# Editing a minibinder against a Sphingomonas LprI-like protein

The starting design is a helical minibinder of 66 residues, set against a largely helical surface of the lysozyme inhibitor LprI-like N-terminal domain-containing protein from Sphingomonas. Every structure and binding outcome here comes from a predictive model, and none has been measured.

Target sequence, possibly one domain of the protein: MRRVILIAGALSAAPAAAQSASDYRAADTQLNAAYRTVMARMQQIDRGTKPSDLPAPERSGPTYAQALLASQRAWLAYRDANCRAFSYEYRGGSAQGLSNRVCLTRVTRARTAELRQMQSIFAPK

Starting binder sequence: SRAKRALNDVMALSEKKAEEGGLSVDDFRKIFEKHGLDVSDETLQQIAKAQNTDAEEFLNLILGLD

Helix 1 of the binder lays Lys4, Leu7, Asn8 and Met11 along the target stretch from Glu89 to Leu98. At the end of helix 3, binder Gln51 and Thr53 use their backbones to hydrogen bond with target Ala16 and Gln19. Helix 4 brings binder Ala55, Glu56, Phe58 and Leu59 against a surface that includes target Ala16, Gln19, Ser20, Leu98 and Val102.

Each design is made from, and compared with, the best one so far, called the reference. Edits always name binder residues.

## Asn52→Phe

Asn52, in helix 3, only grazes target Pro15 and Gln19. Phenylalanine here is predicted to diminish binding. The model cannot place this binder with confidence, so it is only an inference that the ring is too bulky for the site.

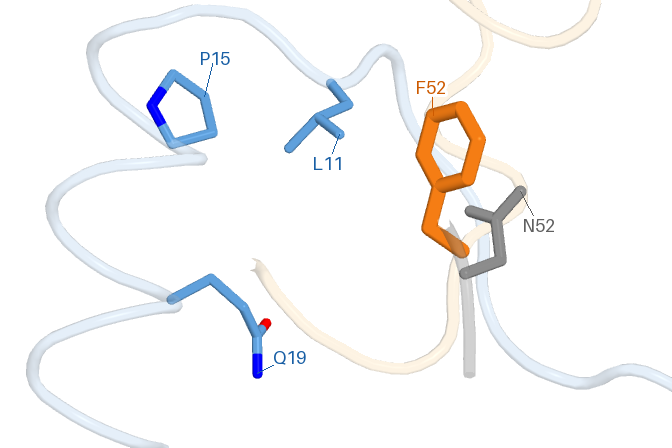
Asn52→Phe beside target Leu11, Pro15 and Gln19, with the old side chain gray, the new one orange and target residues blue. Here and below, any dashes link polar atoms that lie close in one sampled model; the description keeps to bonds found in a majority of the models.

## Asn52→Ser

The same lightly engaged asparagine becomes serine. Predicted binding is about the same, and the reference stays. Serine brushes target Pro15 and Gln19 much as before, suggesting that a small polar side chain serves as well as the amide.

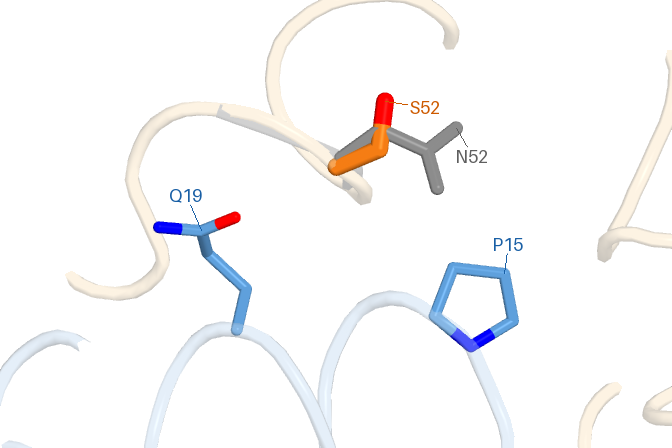
Asn52→Ser beside target Pro15 and Gln19.

## Gln51→Leu

Gln51, in helix 3, rests against target Pro15 and shares a backbone-to-backbone hydrogen bond with target Ala16. With leucine, the design is about as likely to bind, by the model. The binder shifts: Leu51 now packs against target Ala16, binder Leu7 reaches target Leu98, and binder Ala18 leaves target Ser12. The gains and losses may cancel.

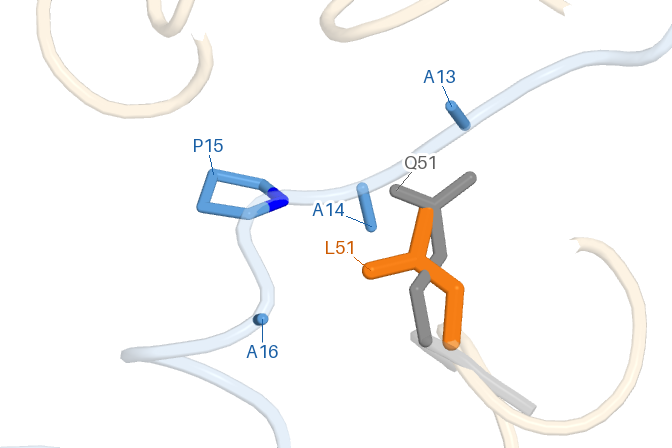
Gln51→Leu near target Ala13 through Ala16, with the old binder laid onto the new pose.

## Ser14→Phe

Ser14, in helix 1, makes glancing contact with target Ala14 and Pro15. The edit leaves the design less likely to bind, by the model. No reliable arrangement emerges; perhaps a space that accepts serine cannot hold an aromatic ring.

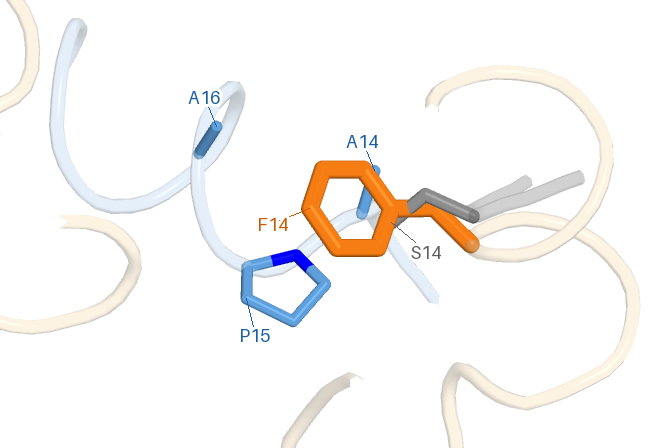
Ser14→Phe beside target Ala14, Pro15 and Ala16.

## Glu56→Trp

Glu56, in helix 4, lies against target Val102. Replacing it with tryptophan is predicted to diminish binding, and the new contacts are uncertain. Target Arg106 and Arg109 are nearby, so losing the negative charge may matter as well as adding bulk.

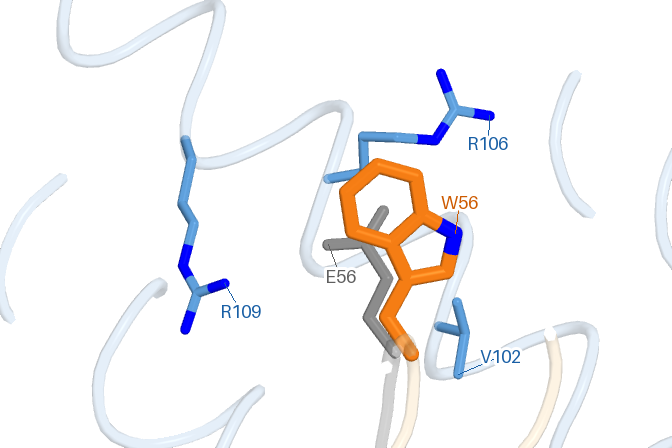
Glu56→Trp beside target Val102, Arg106 and Arg109.

## Asn52→Ser/Leu59→Lys

Serine returns beside target Pro15 and Gln19, while Leu59, which meets target Val102 from helix 4, becomes lysine. The pair leaves predicted binding essentially unchanged. Ser52 remains peripheral, and Lys59 contacts target Ser99 and Val102. The hydrocarbon stem of lysine can plausibly stand in for leucine.

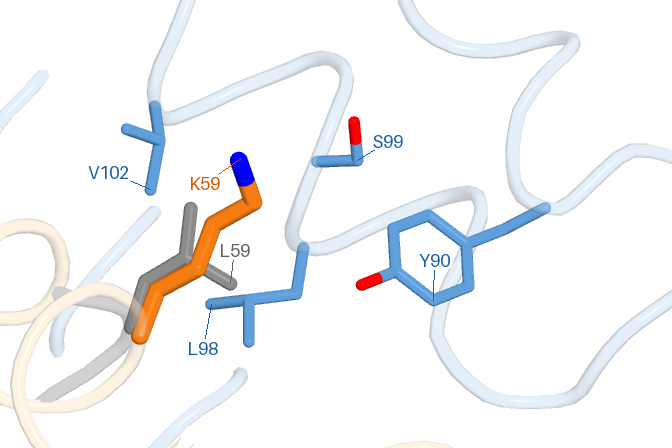
Leu59→Lys among target Tyr90, Leu98, Ser99 and Val102.

## Lys4→Arg/Asn52→Asp

Lys4, in helix 1, lies against target Glu89 and Tyr90 and forms a salt bridge with the glutamate; Asn52 skims target Pro15 and Gln19. By the model, editing both makes binding neither more nor less likely. Arg4 keeps the packing and the salt bridge, and Asp52 keeps the light contact. Conserving charge at one position and size at the other probably explains this.

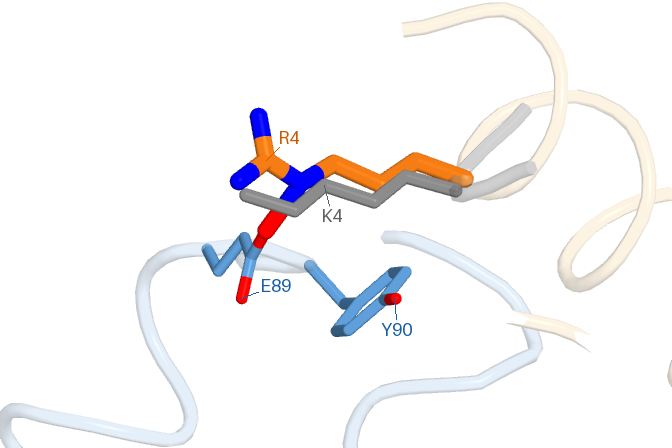
Lys4→Arg beside target Glu89 and Tyr90.

## Gln51→Met/Ala55→Leu

Gln51 engages target Pro15 and Ala16. Ala55, at the start of helix 4, nestles against target Gln19 and Ser20, and its backbone hydrogen bonds to target Asp23. Together the edits are predicted to diminish binding greatly, leaving no trustworthy pose. Since position 51 tolerates leucine, crowding at position 55 is the likelier cause, although neither edit is tested alone.

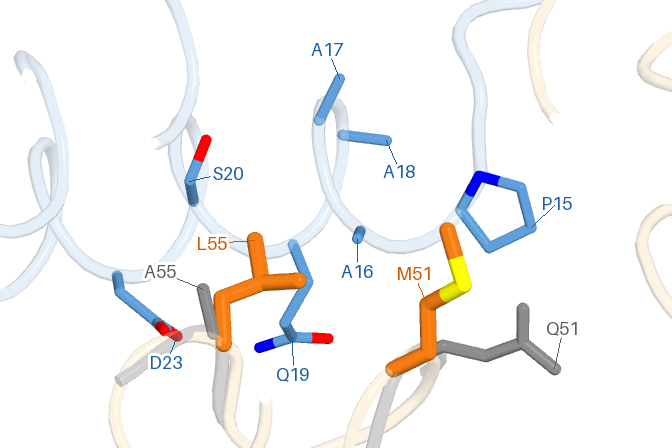
Gln51→Met/Ala55→Leu laid onto the reference pose, near target Pro15, Ala16, Gln19, Ser20 and Asp23.

## Glu56→Arg/Phe58→Leu

Both edits fall in helix 4, where Glu56 touches target Val102 and Phe58 spans target Ala16 and Leu98. This design is far less likely to bind, by the model, and its placement is uncertain. Arginine may be repelled by the nearby target arginines, and leucine may underfill the space the ring occupies. The two effects cannot be separated.

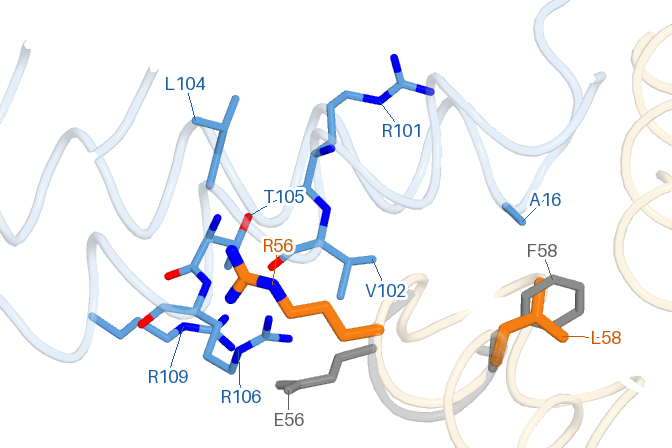
Glu56→Arg/Phe58→Leu laid onto the reference pose, near target Ala16, Val102, Arg106 and Arg109.

## Asn8→Val/Gln51→Ile

Asn8, in helix 1, hydrogen bonds to the backbone of target Ser94 and Ala95, while Gln51 meets target Pro15 and Ala16. With both made nonpolar, predicted binding holds about level. Val8 leans on target Tyr90 and has a backbone hydrogen bond to target Ser94. Ile51 covers target Pro15 and Ala16, and binder Ala18 loses target Ser12. New packing may compensate for lost polar contacts.

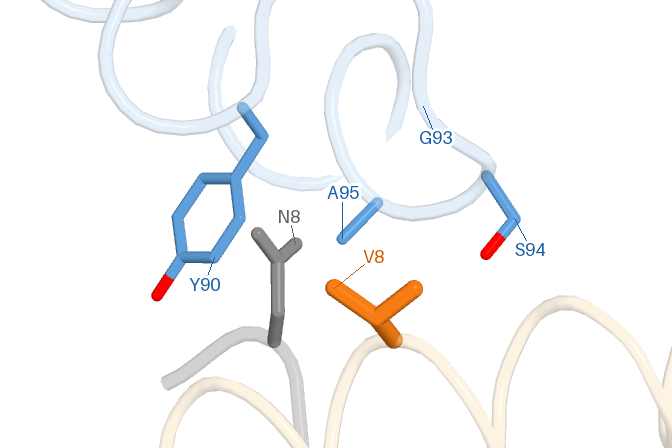
Asn8→Val beside target Tyr90, Gly93, Ser94 and Ala95.

## Leu7→Tyr

Leu7, in helix 1, sits against target Tyr90 and Ala95. Tyrosine in its place is predicted to diminish binding. The ring reaches target Ser94, Ala95 and Leu98, and binder Leu59 and Leu63 gain packing with target Ser99 and Tyr90, respectively. However, binder Lys4 loses its packing and salt bridge with target Glu89, and binder Asn8 trades its hydrogen bond to the target Ser94 backbone for another to that residue. The larger side chain seems to displace interactions worth more than those it adds.

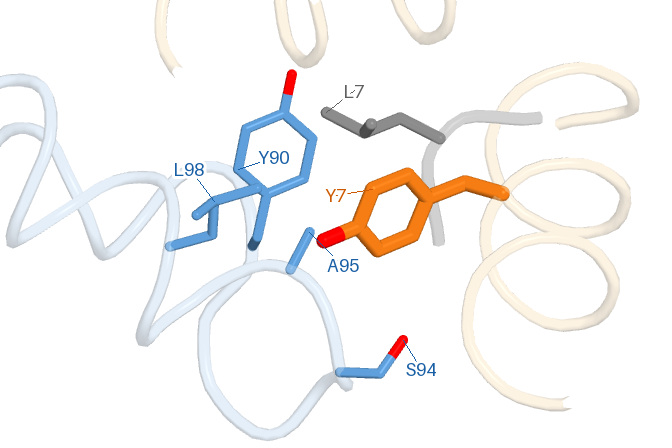
Leu7→Tyr among target Tyr90, Ser94, Ala95 and Leu98.

## Asn52→Gln/Leu63→Phe

Two peripheral residues grow: Asn52, by target Pro15 and Gln19, and Leu63, which just reaches target Tyr90 from helix 4. The design is less likely to bind, by the model. Either larger side chain could fit poorly, but without a dependable pose the contacts offer no explanation.

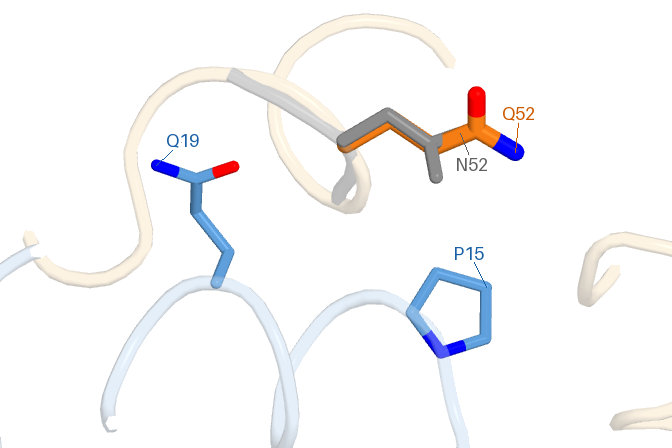
Asn52→Gln beside target Pro15 and Gln19.

## Met11→Tyr/Ala12→Pro

In helix 1, Met11 fits among target Ala16, Ser94, Ala95 and Leu98, whereas Ala12 only grazes target Ser94. The pair is predicted to diminish binding, and the model settles on no clear placement. A rigid ring may not fit where flexible methionine does, and proline, which lacks a backbone amide hydrogen, may disrupt the helix. Either could be responsible.

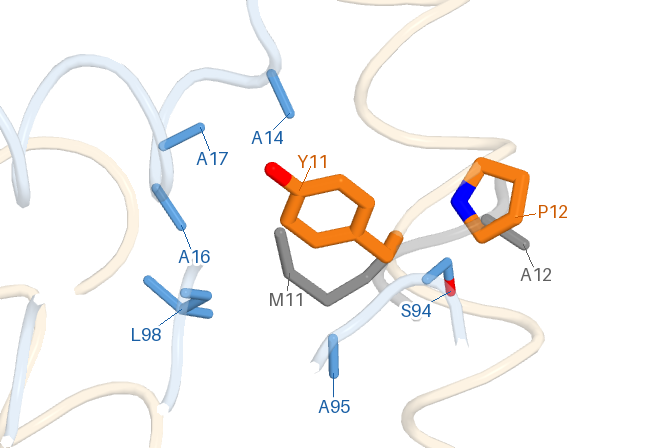
Met11→Tyr/Ala12→Pro near target Ala16, Ser94, Ala95 and Leu98.

## Leu7→Gly

This edit removes the side chain that meets target Tyr90 and Ala95. Predicted binding changes little. Gly7 hardly reaches either residue, but binder Asn8 picks up target Gly93, and binder Leu59 gains target Tyr90 and Ser99. Neighbors apparently make up for missing bulk here more easily than they accommodate tyrosine.

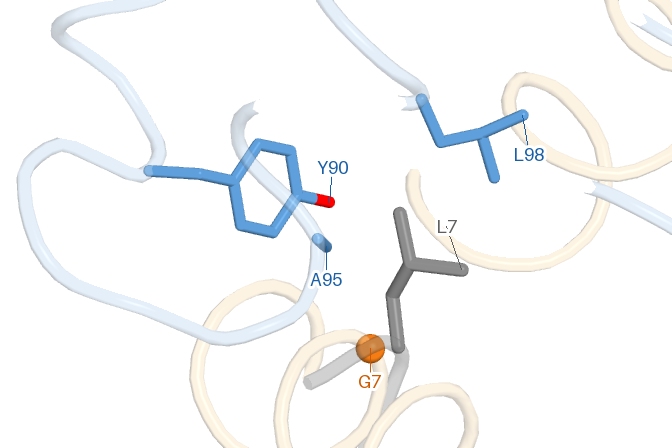
Leu7→Gly beside target Tyr90, Ala95 and Leu98.

## Asp54→Leu

Asp54, in the loop before helix 4, holds its negative charge close to that of target Asp23. Leucine makes the design less likely to bind, by the model. It has only faint contact with target Gln19 and Asp23, and the contacts do not explain the decline. Aspartate often caps the start of a helix, so it may be supporting the binder's own shape.

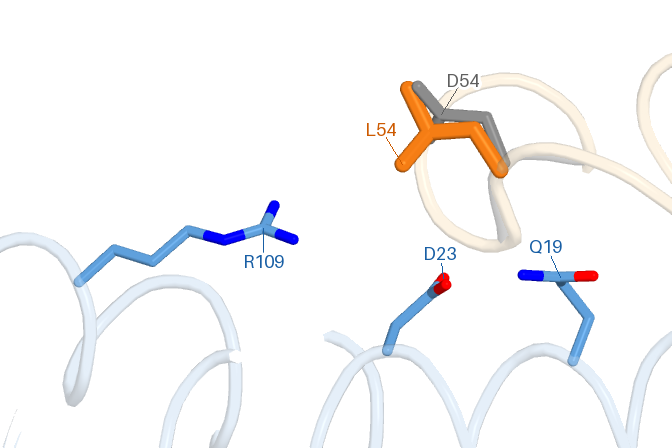
Asp54→Leu near target Gln19, Asp23 and Arg109.

## Glu57→Ala/Leu59→Phe

In helix 4, Glu57 has no consistent target contact, and Leu59 rests on target Val102. These edits are predicted to boost binding, and this design replaces the starting one as the reference. Ala57 still has no steady partner, while Phe59 packs among target Phe86, Tyr90, Leu98, Ser99 and Val102. The ring plausibly fills a largely hydrophobic patch that leucine only partly covers. Alanine favors helices and could also contribute, as neither edit is isolated.

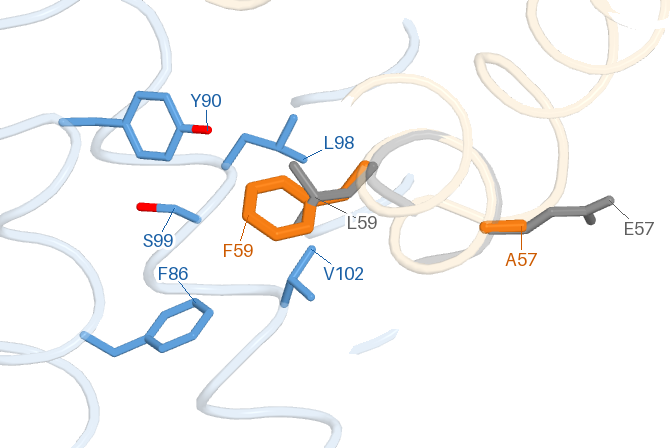
Glu57→Ala/Leu59→Phe with target Phe86, Tyr90, Leu98, Ser99 and Val102.

## Asp54→Leu with Ala57 and Phe59 in place

The loop aspartate, still close to target Asp23, becomes leucine in the new reference. Here the edit is predicted to diminish binding sharply, and the binder can no longer be positioned reliably. A loss in both backgrounds supports the idea that Asp54 has a structural role outweighing any repulsion.

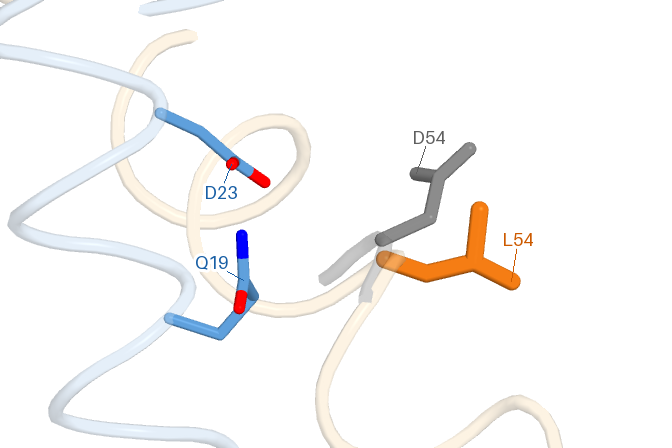
Asp54→Leu laid onto the reference pose, beside target Gln19 and Asp23.

## Ala18→Pro

Binder Ala18, late in helix 1, contacts target Ser12. With proline, binding is less likely, by the model, and the edit is dropped. Pro18 loses that packing and only brushes target Ala13, possibly because it distorts the end of the helix.

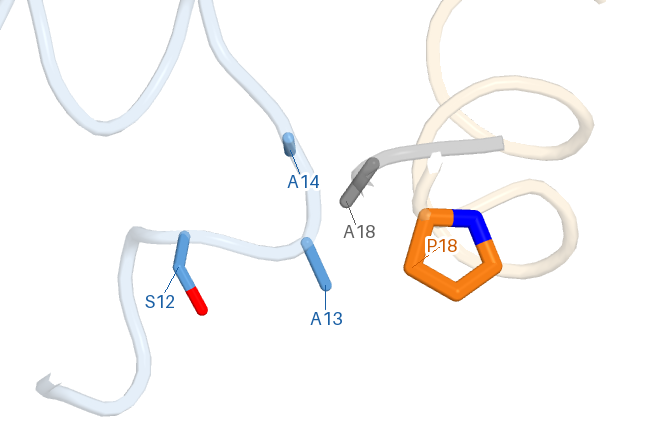
Ala18→Pro beside target Ser12, Ala13 and Ala14.

## Leu63→Glu

Leu63, in helix 4, makes marginal contact with target Tyr90. Glutamate is predicted to boost binding, and the edit is kept. Glu63 both packs against that tyrosine and hydrogen bonds to it, while binder Asn8 gains contact with target Gly93. A carboxylate can accept a hydrogen bond from a tyrosine hydroxyl, which may outweigh the cost of approaching the like charge of target Glu89.

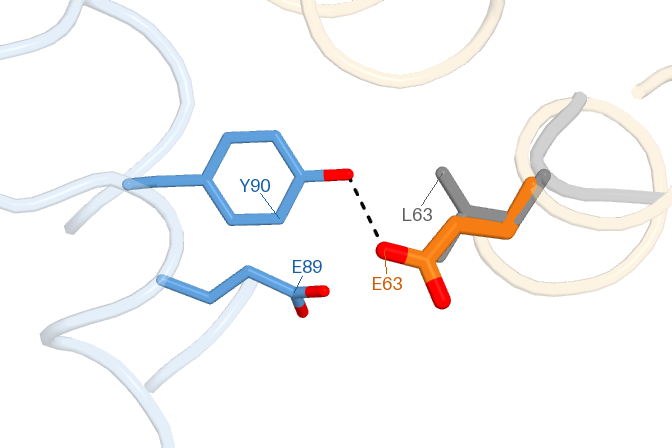
Leu63→Glu beside target Glu89 and Tyr90.

## Glu57→Ala/Leu59→Phe/Leu63→Glu

The best design overall carries these three edits, all in helix 4. It is far more likely to bind than the starting design, by the model, and its interface is predicted with confidence.

Final binder sequence: SRAKRALNDVMALSEKKAEEGGLSVDDFRKIFEKHGLDVSDETLQQIAKAQNTDAEAFFNLIEGLD

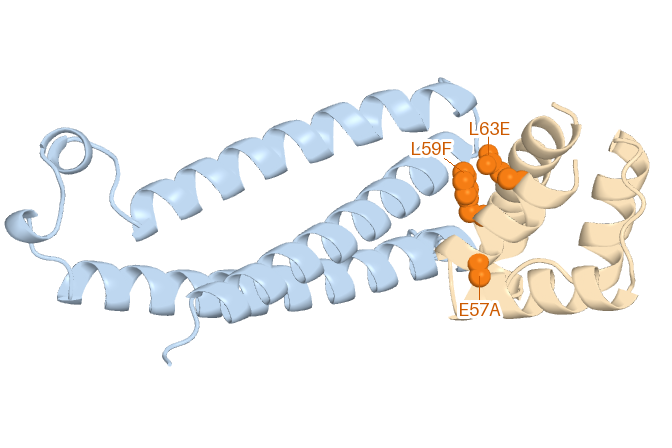
The final complex, with the target pale blue, the binder pale orange and the side chains that differ from the start as orange spheres.

## What this target wants from a binder

The predictions favor a hydrophobic center. Binder Met11 and Phe58 both span target Ala16 and Leu98, and an aromatic ring at binder position 59, introduced together with Ala57, extends the packing from target Val102 to Phe86 and Tyr90.

Around that center, they favor polar partners. Lysine or arginine at binder position 4 pairs with target Glu89, and glutamate at position 63 hydrogen bonds to target Tyr90. Binder Glu56 forms salt bridges with target Arg106 and Arg109 in the final model. The backbones of binder residues 51, 53 and 55 bond to target Ala16, Gln19 and Asp23, with a small side chain probably best at 55. Binder Asp54 is worth keeping despite the neighboring negative charge.

Binder positions 8 and 51 tolerate branched nonpolar residues, and position 52 accepts small polar ones. The predictions argue against the aromatic replacements tried at binder positions 7, 14, 52 and 56, against leucine at 54, and against proline in helix 1.